The starting design is a helical minibinder of 75 residues, set against a HIRAN domain-containing protein from Bacillaceae. All structures and binding effects described here are predicted by computation, and none has been measured.

Target sequence: MFGFLKRKKQTKNSGQIKAVSIKDEQLIETQQEVSAAITEELIRDSLNLDTEEVFIQKSKKEDEAVKRYTFLVKGTFVKDRQKEIVKLVKELKNAEYFYEAYEGLKPKEIKEDYFGEPIYEYGGCSIPKGKIEEENDNPYDENAIKVFISNLNGDHIHIGYIPKELCEEIREMKGKYEYYVATSLEGGKYKMATYDEYGEEKVKVFNDKEYGIKLCVSFWKGLPESMKNR

Starting binder sequence: SEEEESEEIEEEMEALLQEAQSLMFDGTPEDREEMIEELEEFLEENSEEMSKSQKREIKRGIKQLENHLKRMLRQ

In silico complex, binder last:
């Protein structure tokens, strides 16, 4: 019962107005995080050590974003942008960055567990982080924000826009915080178990959906180490 | 409730999957192994409260990380 660290709701409530116990819990967590960080540095500085296992650092797992925005990029349907997305998918496939097509699911599994559900070839998979850029000279929307995907050479390719309803808030957050642009693929070819004309279950391949791009833009007081440029 | 736990699970999933994504293309093999273990632990601990779609999403992250690990070892 007390073996899990799922006090996120209480921690968020503790981050607001709370009784005396809130202060005690905050102090304890702060001391633990500071102690873990200091201990990690001491290990590097060479107290070699029977206690190394005690210094397992979880502080970067407990850091939280100030806010996240998850959305589909607008305007990816434009012909030239679709061509660029298709090109990136091909590059990633040829470089073996995708694991197995269709989630590695076999036809029997699709029929039995996922009948009528699209099982995408690569849709839902992560792709290299995106880039966003304010377009202040946009004559139709002064708050517009461009979205770019990144290829394996580090080139940024414009493939659409952040939804209009999010732009003002995201611009404000960019002015206050560091941010990370997590990017994933949507759509494309998929398999689906359906009934054929004889009433038998069949898995068929469909290629009638264009690619989409999903972003999760997260804002942080300080980026976690894993999200810093490398 | 269950609705509040479901929202908490979804938020935690989003955080974990975003961290996994950041390690997908730039992480060390050790970072990726640790992330896989964390995703597997999350799945094990929360399986009964997760939808089929949520489980697939976590499993996809694990498999993609495993593939990146295998790809690097072949180099």
């Amino acid at each position: 019962m007390f073996g899990f660290l799922k006090r996120k709701k209480q921690t968020k409530n503790s981050g607001q107005i709370k009784a005396v116990s809130i202060k005690d819990e905050q102090l304890i967590e702060t001391q633990q995080e500071v102690s873990a960080a200091i201990t990690e540095e001491l290990i590097r500085d060479s107290l070699n050590l029977d206690t190394e296992e005690v210094f397992i650092q979880k502080s970067k797992k407990e850091d939280e974003a100030v806010k996240r925005y998850t959305f589909l990029v607008k305007g990816t349907f434009v012909k030239d942008r679709q061509k660029e997305i298709v090109k990136l998918v091909k590059e990633l496939k040829n470089a073996e960055y995708f694991y197995e097509a269709y989630e590695g699911l076999k036809p029997k599994e699709i029929k039995e567990d996922y009948f009528g559900e699209p099982i995408y070839e690569y849709g839902g998979c992560s792709i290299p982080k995106g880039k966003i850029e304010e377009e202040n000279d946009n004559p139709y929307d002064e708050n517009a924000i461009k979205v770019f995907i990144s290829n394996l050479n580090g080139d940024h390719i414009h493939i659409g826009y952040i939804p209009k309803e999010l732009c003002e808030e995201i611009r404000e957050m960019k002015g206050k915080y560091e941010y990370y642009v997590a990017t994933s693929l949507e759509g494309g070819k998929y398999k689906m178990a359906t009934y054929d004309e004889y009433g038998e279950e069949k898995v068929k391949v469909f290629n009638d959906k264009e690619y989409g791009i999903k972003l999760c833009v997260s804002f942080w007081k300080g980026l976690p180490e894993s999200m810093k440029n490398r | 409730s269950e609705e509040e736990e479901s929202e908490e699970i979804e938020e935690e999933m989003e955080a974990l999957l975003q961290e996994a994504q950041s390690l997908m293309f730039d992480g060390t093999p050790e970072d990726r192994e640790e992330m896989i273990e964390e995703l597997e632990e999350f799945l094990e601990e929360n399986s009964e409260e997760m939808s089929k779609s949520q489980k697939r999403e976590i499993k996809r992250g694990i498999k993609q990380l495993e593939n990146h690990l295998k790809r690097m070892l072949r180099q």

Helix 1 of the binder lies against the target's strands, where its Gln18 hydrogen-bonds to target Arg68 and Ser218. Binder Phe25, in the following loop, rests on target Tyr97 and Pro128. Helix 3 runs along target loops, presenting arginines to Glu96, Glu103 and Glu117. This design is the initial baseline.

In the first trial, E12P/R71W is predicted to make the complex form much less readily. Binder Arg71 packs against target Glu96 and Tyr97 and hydrogen-bonds to the latter, whereas tryptophan only bonds to the backbone of target Ala95. Binder position 12 has no steady contact, but proline could distort helix 1, so either substitution may be responsible.

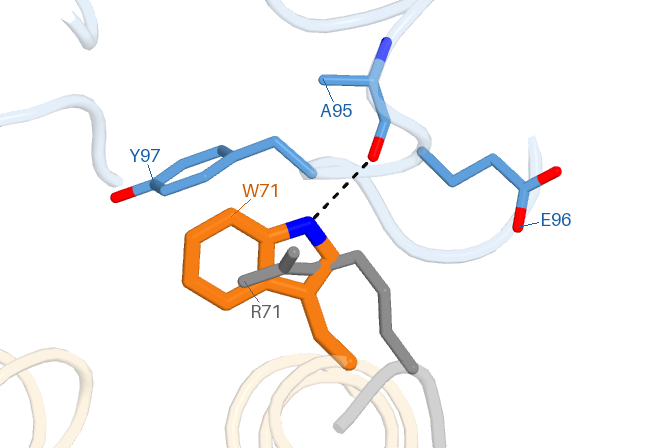
R71W beside target Ala95, Glu96 and Tyr97, with the old side chain gray, the new one orange and target residues blue. These views use one predicted model apiece and draw its polar contacts as dashes; the discussion ignores those that don't recur across predictions.

The A15F/R71K variant is thought to be less able to bind. Binder Phe15 packs on target Arg68, which alanine only grazes, and on Trp220. Binder Lys71 still lies against target Glu96 and Tyr97 but loses the hydrogen bond. The binder also shifts, and the two effects cannot be separated.

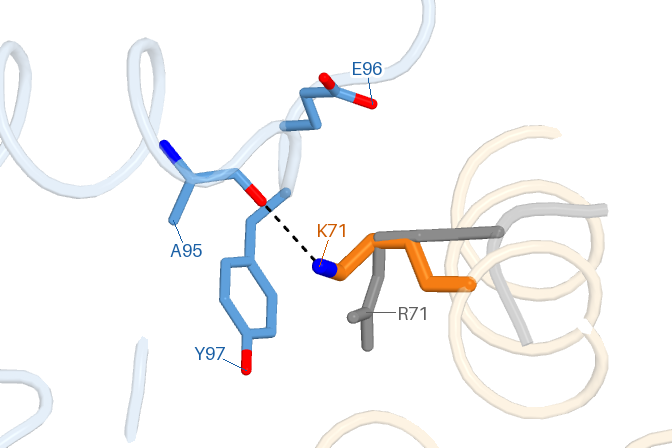
R71K with target Ala95, Glu96 and Tyr97.

The S22G/M24Q form has a weaker modelled grip. Binder Ser22 hydrogen-bonds to target Ser226 and packs beside Tyr180 and Met227, contacts that glycine largely gives up. At binder position 24, glutamine loses methionine's contact with target Ser126. Both losses may matter, as may glycine's tendency to loosen helices.

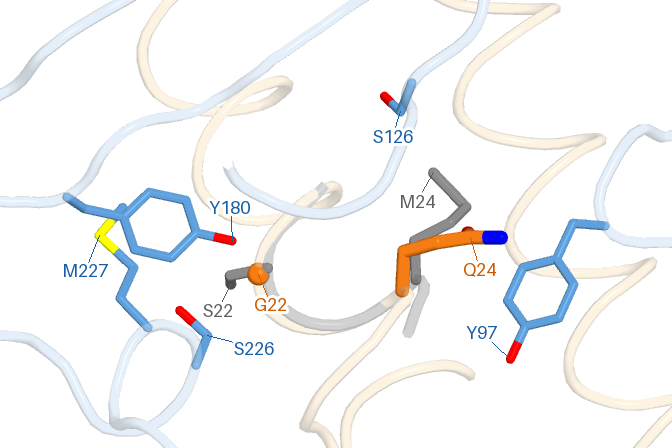
S22G/M24Q among target Tyr97, Ser126, Tyr180, Ser226 and Met227.

With E12G/Q21Y, the complex is expected to form less readily. Binder Gln21 hydrogen-bonds to the backbone of target Ile127 and Thr183, while the longer tyrosine bonds to that of Gly124 instead, in a shifted pose. Binder Gly12 makes no steady contact but could weaken its helix.

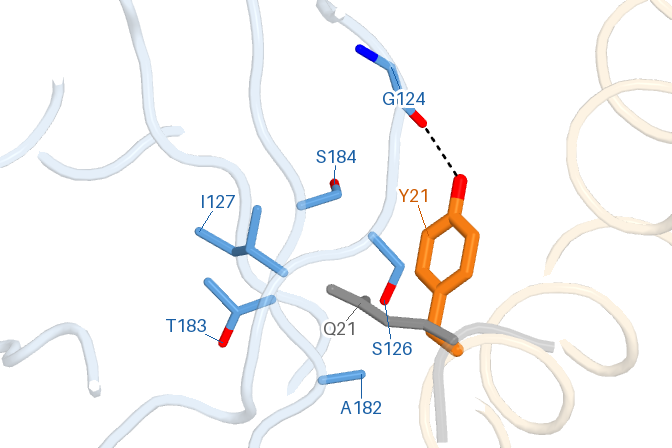
Q21Y with target Gly124, Ser126, Ile127, Ala182, Thr183 and Ser184.

E38A/K63F lowers the predicted ability to bind. At binder position 63, phenylalanine keeps lysine's packing on target Tyr99 but cannot donate its hydrogen bond to the Glu103 backbone. That loss is a plausible cause, although the binder's E38A, away from the interface, is not tested separately.

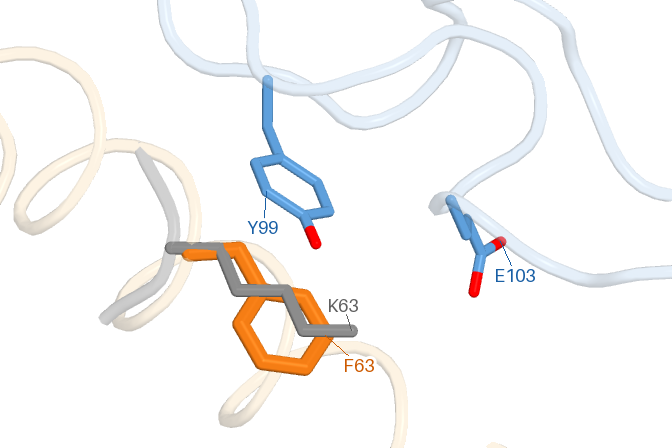
K63F next to target Tyr99 and Glu103.

The R60I form is predicted to grip far less tightly. Binder Arg60 forms a salt bridge with target Glu103 and lies against Tyr99, Gly124 and Cys125. With isoleucine, no reliable bound arrangement emerges. A short, branched hydrocarbon presumably supplies neither the reach nor the charge this site needs.

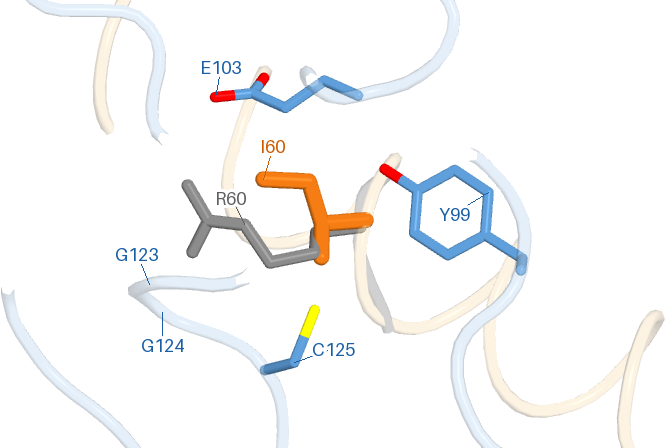
R60I laid onto the earlier design's pose, with target Tyr99, Glu103, Gly124 and Cys125.

If the binder undergoes Q21L/D31E, the modelled complex forms less readily. Binder Leu21 still packs on target Ser126 and Ala182 but has no polar group for the backbone of Ile127 and Thr183. Binder position 31 has no steady contact in either form, which makes position 21 the likelier cause.

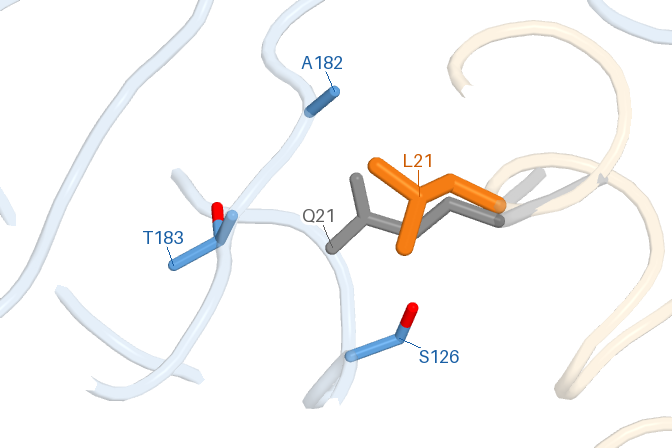
Q21L near target Ser126, Ala182 and Thr183, with the old binder laid onto the new pose.

R71N is thought to leave the binder less able to bind. Asparagine touches target Tyr97 and Ser126 and bonds to the Tyr97 backbone, but it loses arginine's contact with Glu96. It appears too short to cover Glu96 and Tyr97 together.

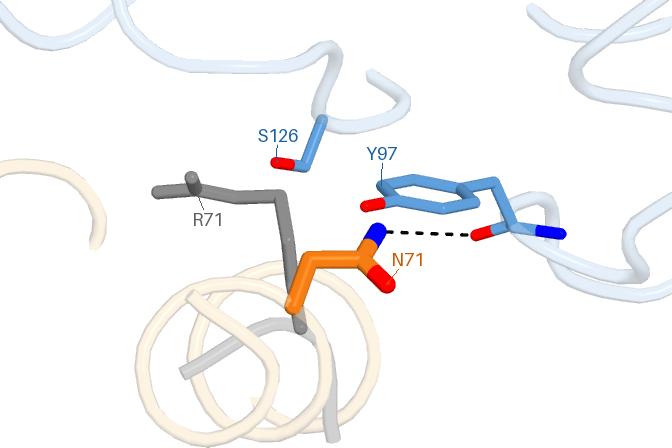
R71N near target Tyr97 and Ser126, with the old binder laid onto the new pose.

The E11D/R60K form grips less tightly in the prediction. Binder Lys60 preserves the salt bridge with target Glu103 but loses the packing on Tyr99, Gly124 and Cys125. Charge alone therefore seems insufficient, although binder Asp11, which has no steady contact, may contribute.

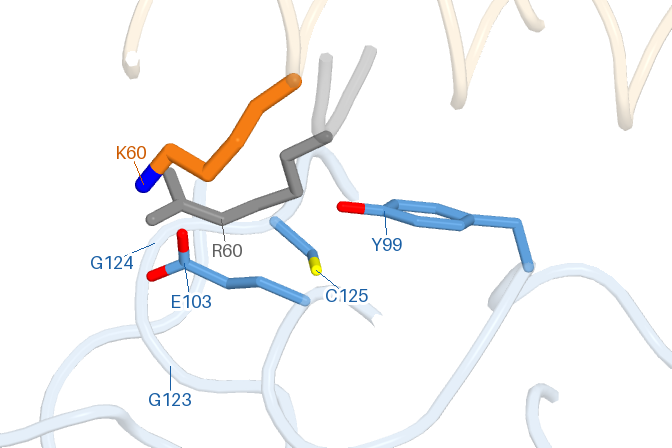
R60K with target Tyr99, Glu103, Gly124 and Cys125.

After N67V/R71W, the complex is expected to form far less readily. Binder Val67 keeps contact with target Tyr99 but cannot make asparagine's hydrogen bonds to the backbone of Glu96 and Phe98. Binder Trp71 engages target Glu96 and leaves Tyr97. Both tryptophan variants thus lose Tyr97 contact at this position, though neither isolates the substitution.

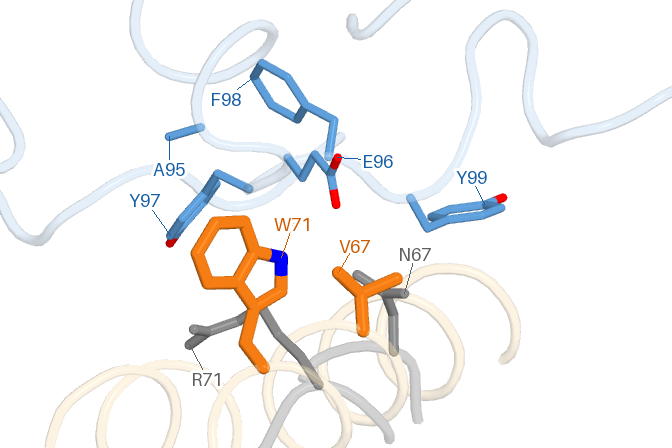
N67V/R71W along the target stretch from Ala95 to Tyr99.

The Q64L variant is predicted to be less able to bind. Binder Gln64 hydrogen-bonds to the backbone of target Ser126, whereas leucine packs on Phe98 and Cys125. The binder moves, and its Phe25 and Arg71 lose contact with target Ser126 and Tyr97, respectively. The amide may help hold the binder in register.

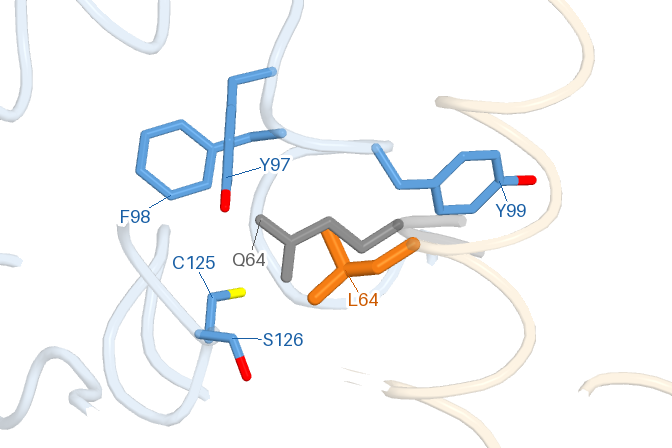
Q64L among target Tyr97, Phe98, Tyr99, Cys125 and Ser126.

The R71M form is modelled to grip about as tightly as the baseline and is not carried forward. Methionine packs on target Glu96 and Tyr97 without arginine's charge or hydrogen bond. A long, flexible side chain thus seems to matter more here than charge. Lysine is also long and flexible, so its poorer result may reflect the accompanying A15F.

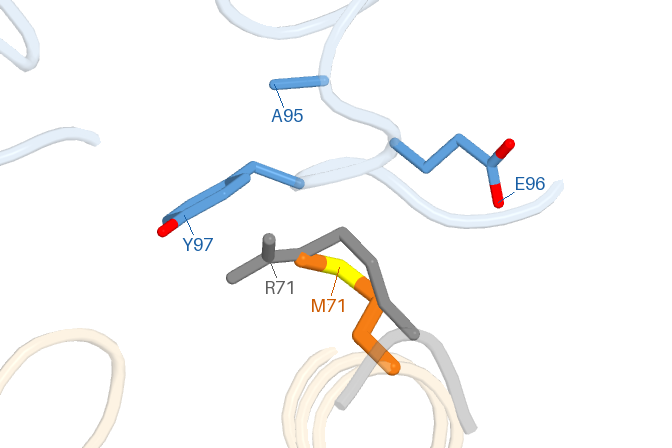
R71M beside target Ala95, Glu96 and Tyr97.

With H68I, the complex is predicted to form more readily, and this variant becomes the baseline. Both side chains pack on target Tyr97, so the contacts alone do not explain the gain, though nonpolar isoleucine may suit the aromatic ring better. As the pose adjusts, binder Arg56 and Arg60 pack against target Glu103, and binder Gln21 now hydrogen-bonds to target Ser126 while leaving Thr183.

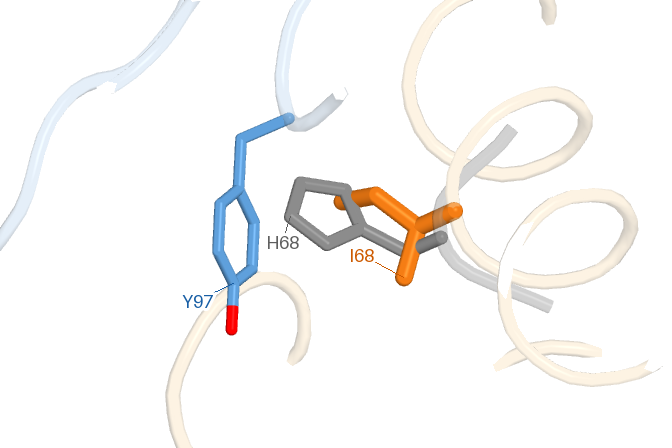
H68I against target Tyr97.

R56Y is thought to leave this new baseline far less able to bind. Binder Arg56 forms salt bridges with target Glu103 and Glu117 and bonds to the Pro118 backbone. Tyrosine keeps the packing on target Glu103 and Tyr114 and adds Ile119, but makes none of those polar links. This acidic patch appears to need a positive partner.

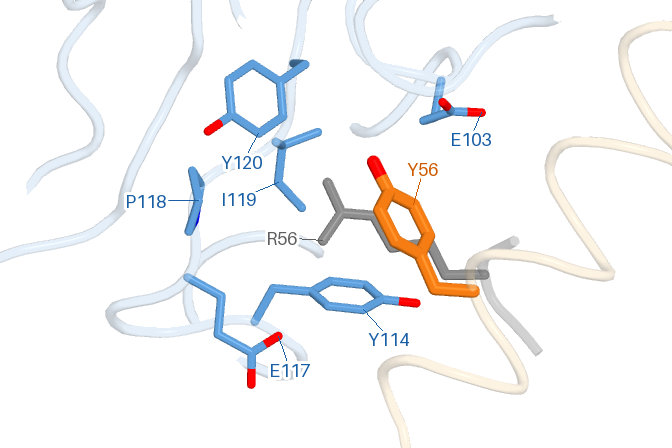
R56Y with target Glu103, Tyr114, Glu117, Pro118 and Ile119.

The E12F/R71S form has a looser computed grip. In the baseline, binder Arg71 covers target Ala95, Glu96 and Tyr97, while serine touches only Glu96. Binder Phe12 merely brushes target Lys60. The result fits a need for length at binder position 71, without isolating it.

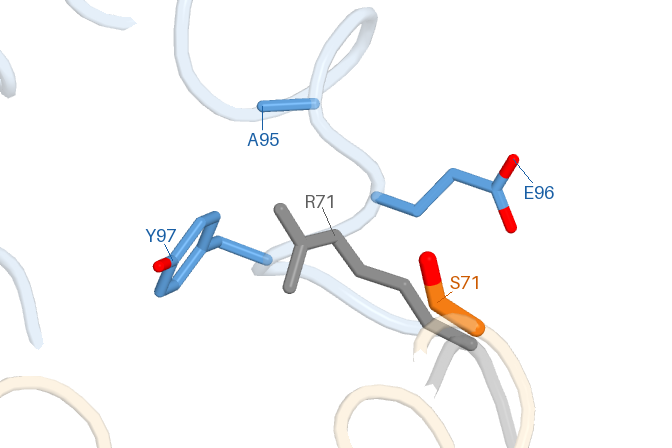
R71S near target Ala95, Glu96 and Tyr97.

If the binder undergoes Q21H/N67Q, the complex is expected to form more readily, and both substitutions are kept. Binder His21 restores hydrogen bonds to the backbone of target Ile127 and Thr183, bonds to Tyr180 and packs on Lys129. Its compact polar ring seems to fit where tyrosine and leucine do not. Binder Gln67 keeps the bond to the target's Glu96 backbone and trades the one to Phe98 for packing on Phe98 and Tyr99. Either substitution, or both, may produce the gain.

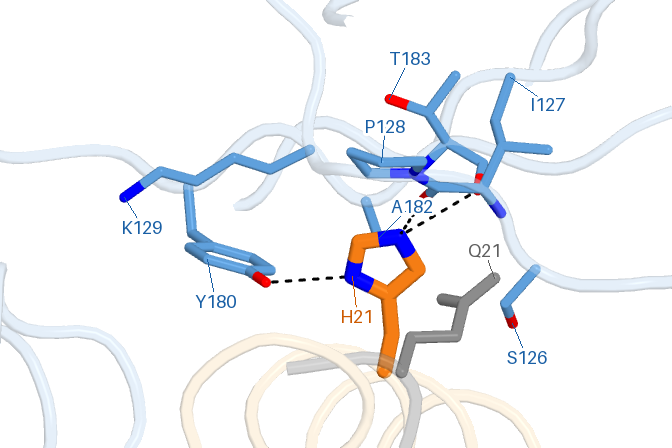
Q21H among target Ser126, Ile127, Lys129, Tyr180, Ala182 and Thr183.

The best design overall carries Q21H/N67Q/H68I. It is predicted to bind better than the starting design, and its interface is modelled with confidence.

Final binder sequence: SEEEESEEIEEEMEALLQEAHSLMFDGTPEDREEMIEELEEFLEENSEEMSKSQKREIKRGIKQLEQILKRMLRQ

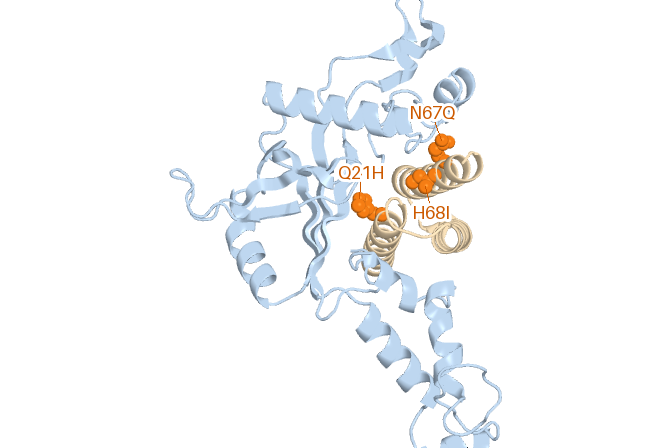
The whole final complex, with the target pale blue, the binder pale orange and side chains that differ from the start as orange spheres.

Against this target, the predictions favor arginine at binder positions 56 and 60, facing the acidic patch of target Glu103 and Glu117. They also favor side chains that hydrogen-bond to the target's backbone: histidine at binder position 21, lysine at 63, glutamine at 64 and an amide at 67. Around target Tyr97, they favor isoleucine at binder position 68 and a long, flexible residue such as arginine or methionine at 71. Binder Gln18 and Phe25 also carry the interface but are not varied, and Ser22 and Met24 are best retained on the evidence of one paired trial.

The predictions argue against exchanging the charged or backbone-bonding residues for hydrocarbon or large aromatic ones, even when this adds packing. With less certainty, since most of the evidence comes from paired substitutions, they also disfavor short or bulky side chains at binder position 71 and proline or glycine within helix 1.